Tuning a nanobody against a clostridial DUF1540 protein

The target is a DUF1540 domain-containing protein from Clostridia: MGSNLHCSATNCAFNQTGGCYASQIKVEGFDAVITPETYCDTFKDKDNFNMTNYHGDTSLTSTQNISCSANKCTYNSYGACNASHVDINFENSSCETFVAR

The binder starts as this nanobody, numbered sequentially and not by an antibody scheme: QVQLVESGGALVQPGGSLRLSCAASGRISKILNVRWYRQAPGKEREWVAYISYRNGEKLYEDSVKGRFTISRDDARNTVYLQMNSLKPEDTAVYYCAALLLGGYGKKLYWGQGTQVTVSS

In silico complex, binder last:
Amino acid sequence: MGSNLHCSATNCAFNQTGGCYASQIKVEGFDAVITPETYCDTFKDKDNFNMTNYHGDTSLTSTQNISCSANKCTYNSYGACNASHVDINFENSSCETFVAR
Amino acid sequence: QVQLVESGGALVQPGGSLRLSCAASGRISKILNVRWYRQAPGKEREWVAYISYRNGEKLYEDSVKGRFTISRDDARNTVYLQMNSLKPEDTAVYYCAALLLGGYGKKLYWGQGTQVTVSS
């Protein structure tokens, strides 16, 4: 059963084959009006982060597990995301689903 | 421990030009992108320009397209905003912000701002 959150940041320690296993993610983007101004604050670069001792939740992260500071995004509902799906890009772990009001 | 310092703000007449600088110092890890913002008195801060360090993509807010140009000088760890054909509505404090990637993850750093005044 797949998640409605897909993440292309394959260099993130929480990414497995496009799914996210971080339990919760935080997307930063206060006052953002373009996707590149957003980024996943939960991102951890796997080349600089040792995961051998980390025991997180084994469940796929979904859009219900997003807290988001992008207050100008049409999908932002009081810091939660009400989009039916969310794509996080490789570039800067930015939200491709972001749409400015 | 990264510091961003803007400079180049001044009083200029309409139609004039300025070049703003955003110089980074301290423990500079991988820069992902740099943005310029501006804030006029009593108004919300607004995004002006963006440059990606990965692919060099430049983006501009609609009201400044064709007049403003963002560029970078990697040898000096400095990003510039060339502002041409300045108008009174460009009057604001201009801020740079840089998104850096380090061992801590991603972090957005802000400068303290430089005042631009466009006035007859």

Every structure and every shift in binding described here comes from computation, not from measurement.

What happens when the starting nanobody, our first template, takes G102E and K106R in CDR3? The design is predicted to bind worse. Position 102 has no steady contact either way. R106 keeps the lysine's contacts with target Y39, F43 and S93, but lies against target N92 without the hydrogen bond to its backbone. Binder L101 loses target F43, while G103 and Y104 gain contacts around target K44, D45 and N48. The losses may outweigh the gains, though neither mutation can be blamed alone, and both are dropped.

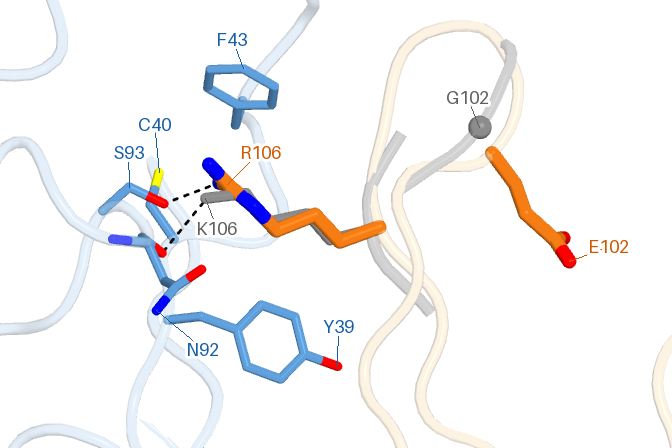
K106R and G102E, with old side chains in gray, new ones in orange, and target Y39, F43, N92 and S93 in blue. These views use one predicted model apiece and draw its polar contacts as dashes; only those that persist from model to model count as bonds in the text.

How does K106R fare when paired with L32N in CDR1? This pair is predicted to bind far worse. In the template, L32 only grazes target N92, while K106 lies against target Y39 and F43 and hydrogen-bonds to N92 and S93. The variant cannot be placed reliably on the target, so its contacts are unknown. The template stays.

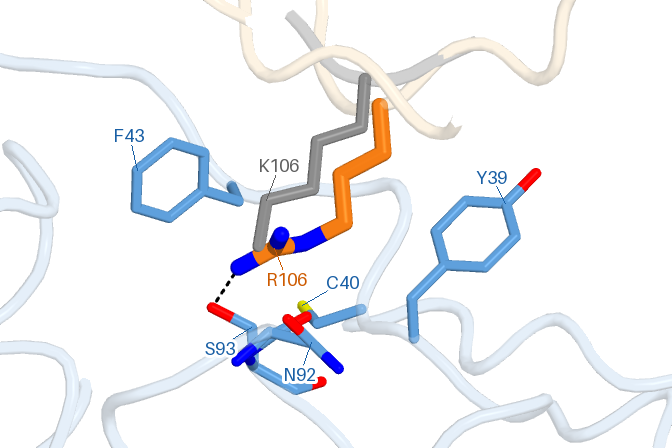
K106R beside target Y39, F43, N92 and S93.

What about two mutations in CDR2, Y50A and S52D? Together they are predicted to bind better, and this design becomes the template. A50 gives up the tyrosine's contact with target P36 and just brushes I34. Binder position 52 switches its hydrogen bond from target E91 to N92, whose amide is a natural partner for a carboxylate. Binder R54 loses its salt bridge to target E91, but CDR1 engages: K30 pairs with that glutamate, L32 rests against target N92, and N33 hydrogen-bonds to the backbone of target P36. Either mutation, or both, could be responsible.

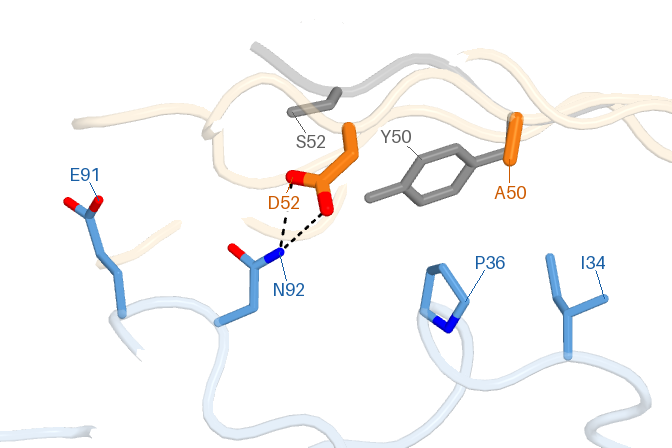
Y50A and S52D with target I34, P36, E91 and N92.

Suppose the new template takes K30D in CDR1 and D52Y in CDR2: what follows? Predicted binding is far worse, and neither is kept. Binder K30 had a salt bridge to target E91, and D52 a hydrogen bond to target N92. No trustworthy pose emerges, but charge repulsion at the first site and crowding at the second are both plausible.

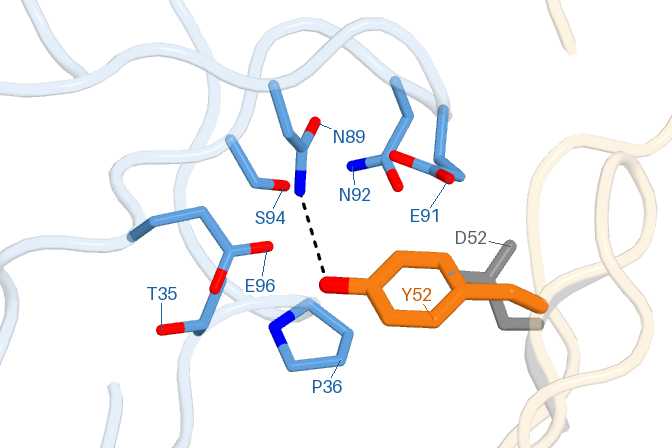
D52Y among target residues including P36, N89, E91 and N92.

Does G103Q, in CDR3, make a difference? The design is predicted to bind about as well as the template, which keeps its glycine. Both residues make only glancing contact with target N48, so the added side chain seems to find little to do.

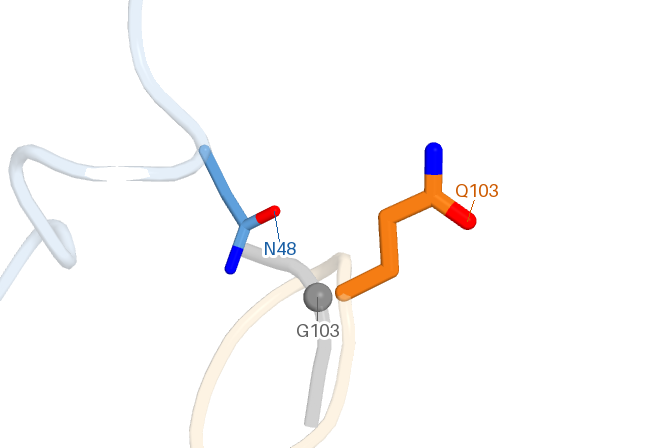
G103Q next to target N48.

What comes of placing two tyrosines in CDR1, with K30Y and L32Y? The result is predicted to bind far worse and is set aside. In the template, K30 pairs with target E91, and L32 sits against target E91 and N92. The mutations remove a positive charge and add bulk, but without a dependable pose or separate tests their effects cannot be untangled.

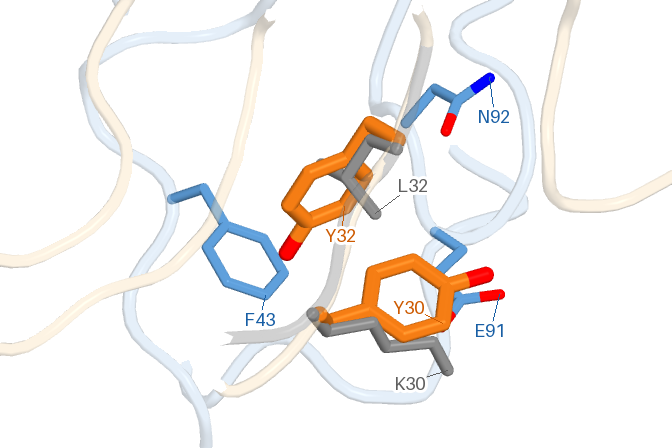
K30Y and L32Y laid onto the template's pose, with target F43, E91 and N92.

And L32N on its own? It too is predicted to bind far worse, with no settled placement on the target, so leucine stays. Asparagine is roughly similar in shape but polar, which suggests that a nonpolar side chain matters here, either for lying against target E91 and N92 or for holding CDR1 in shape.

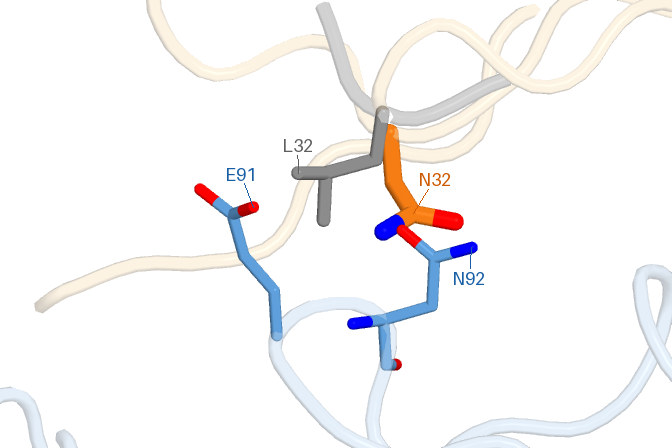
L32N overlaid on the template's pose near target E91 and N92.

How does the template respond to R54L in CDR2? The prediction is for far worse binding, and the mutation is discarded. Binder R54 hydrogen-bonds to the backbone of target F90, which a leucine side chain cannot do. Leucine may offer too little in exchange, although its pose is too uncertain to show this.

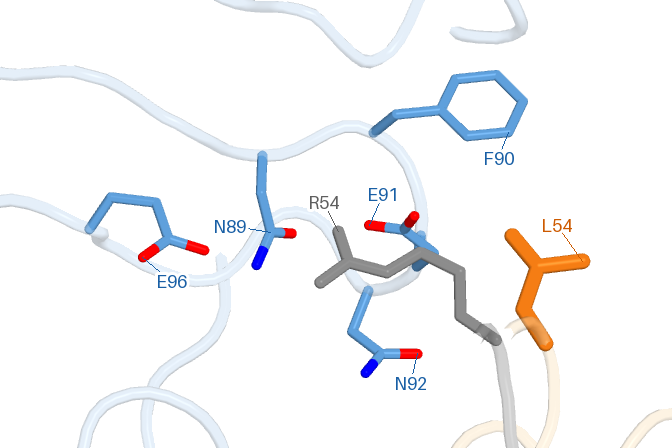
R54L with target N89, F90, E91, N92 and E96.

What do Y53I in CDR2 and L100V in CDR3 do together? This design is predicted to bind far worse and is not carried forward. Neither original residue touches the target steadily, and the variant has no reliable pose, so contacts do not explain the result. One or both residues may support the shape of the loops.

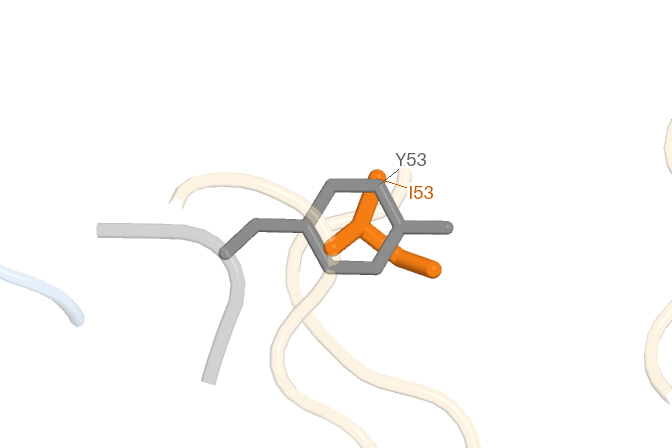
Y53I, with no target residue close enough to be drawn.

Where does N33V, in CDR1, lead? To far worse predicted binding, leaving the template unchanged. Binder N33 hydrogen-bonds to the backbone of target P36, and valine has no polar side-chain group to take over. That loss is a reasonable suspect, though no convincing complex is available to check it.

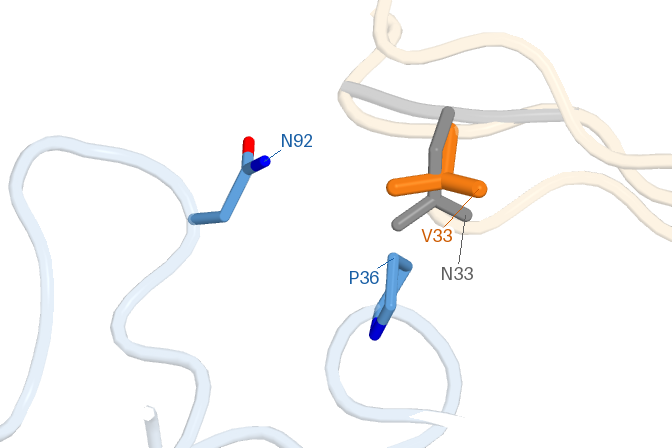
N33V placed on the template's pose beside target P36 and N92.

What if K30E alone reverses a charge in CDR1? The design is predicted to bind far worse, and lysine is retained. K30 lies along target E91 and forms a salt bridge with it. The variant's placement is unresolved, but two neighboring glutamates would be expected to repel, a reading that also fits the earlier design containing K30D.

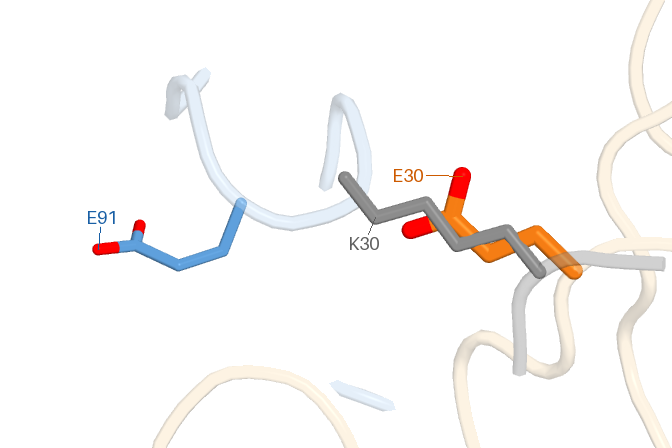
K30E next to target E91.

How do L32Y in CDR1 and L101Y in CDR3 work out? They are predicted to make binding far worse, and both leucines remain. Binder L32 fits against target E91 and N92, and binder L101 against target F43. The larger rings may not fit those spaces, but the design yields no clear pose and isolates neither mutation.

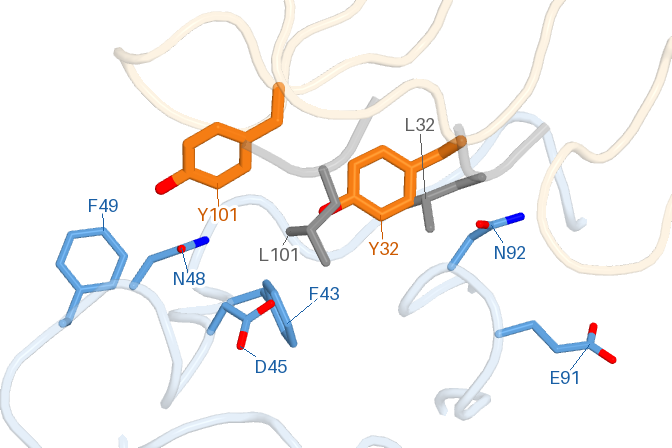
L32Y and L101Y with target residues including F43, D45, E91 and N92.

What is the effect of A50Y in CDR2 combined with G105T in CDR3? The design is predicted to bind better and takes over as the template. Where alanine only skimmed target I34, Y50 rests on target P36 and hydrogen-bonds to N92. Binder T105 meets target K44, whereas glycine had no steady partner. Nearby, binder L101 reaches target D45, and binder Y104 lies against target K44 and makes a backbone-to-backbone hydrogen bond with D45.

CDR1 meanwhile loses the salt bridge from K30 to target E91, the contact of L32 with target N92, and the bond from N33 to target P36. The new contacts appear to compensate, though the credit cannot be divided between the mutations. Tyrosine's return also shows why the earlier gain with Y50A and S52D was no proof that alanine suits position 50.

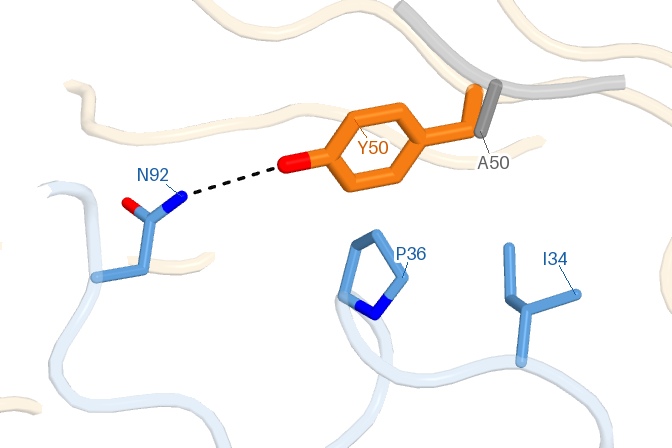
A50Y with target I34, P36 and N92.

On this template, what do R54K in CDR2 and G103R in CDR3 bring? Binding is predicted to be worse, so neither is adopted. R54 hydrogen-bonds to the backbone of target F90 and leans on E91, while the shorter lysine hardly reaches either. Binder R103 keeps the glycine's backbone hydrogen bond to target N48 and adds some packing there, but binder L101 loses target D45. Keeping the charge at position 54 evidently does not preserve its contacts in this pair.

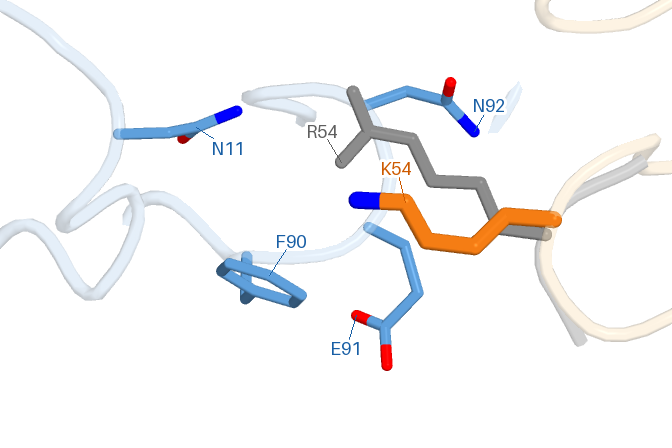
R54K near target N11, F90, E91 and N92.

How does Y50K, in CDR2, compare with the template? It is predicted to bind far worse, and tyrosine stays. Y50 covers target P36 and hydrogen-bonds to N92, whereas the lysine variant cannot be positioned with confidence. Aromatic rings sit well against proline, and a flexible, charged chain is probably a poor substitute that is also costly to bury.

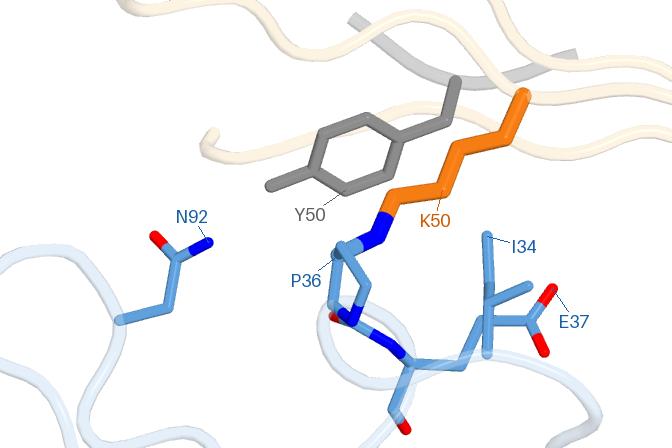
Y50K with target I34, P36, E37 and N92.

What does R54Y do in the same loop? This design is predicted to bind better and becomes the template. Y54 gives up the arginine's hydrogen bond to the backbone of target F90 and lies against both F90 and E91. As the only mutation, it earns the credit. Given the results with leucine and lysine, the position seems to reward reach and a broad, flat group more than charge or greasiness alone.

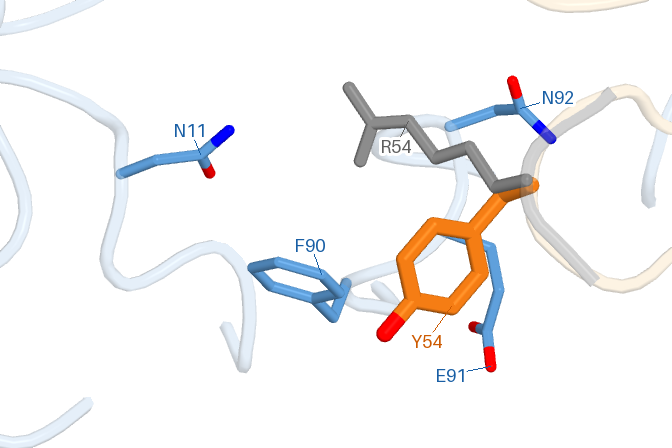
R54Y beside target N11, F90, E91 and N92.

That design is the best of the series. It differs from the start by S52D, R54Y and G105T, and is predicted to bind far better: QVQLVESGGALVQPGGSLRLSCAASGRISKILNVRWYRQAPGKEREWVAYIDYYNGEKLYEDSVKGRFTISRDDARNTVYLQMNSLKPEDTAVYYCAALLLGGYTKKLYWGQGTQVTVSS

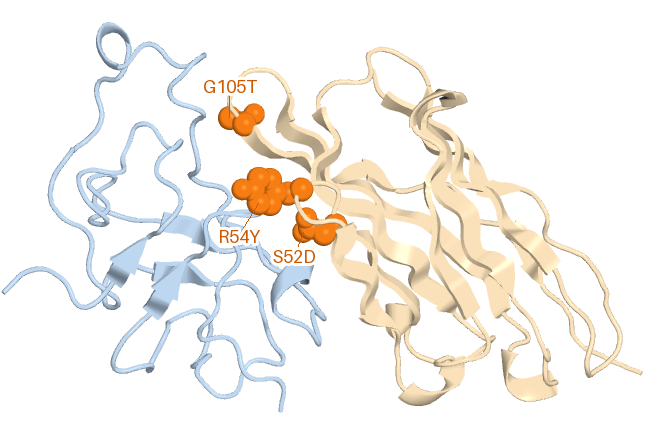
The whole final complex, with the target in pale blue, the binder in pale orange, and side chains that differ from the start as orange spheres.

The predictions favor a binder that meets this target's loops and its helical P36 and E37 with aromatic surfaces and well-placed polar groups. In the confidently modelled final complex, framework W47 covers target V33, I34 and E37, framework Y37 hydrogen-bonds to target E37, and framework E44 forms a salt bridge with target K72. These binder positions are never varied, so their alternatives are untested.

Target N92 is a hub, with hydrogen bonds to binder N33, Y50, D52 and K106. The favored combination has asparagine at 33, aspartate at 52, tyrosine at 50 against target P36, and tyrosine at 54 against target F90 and E91. In CDR3, leucines at 99 and 101 cover target Y39 and F43, and K106 lies along both rings while also bonding to target S93. The backbone of binder G103 bonds to target N48, and binder Y104 spreads over target K44, D45, N48 and F49. Binder T105 is retained, although it is not among the final design's main contacts.

The predictions argue against glutamate at binder position 30, asparagine at 32, valine at 33, lysine at 50 and leucine at 54, each tested alone. Evidence from paired mutations also cautions against arginine at 106 and tyrosine at 30, 32, 52 or 101. Even loop residues without a steady contact, such as binder Y53 and L100, should not be assumed free to change.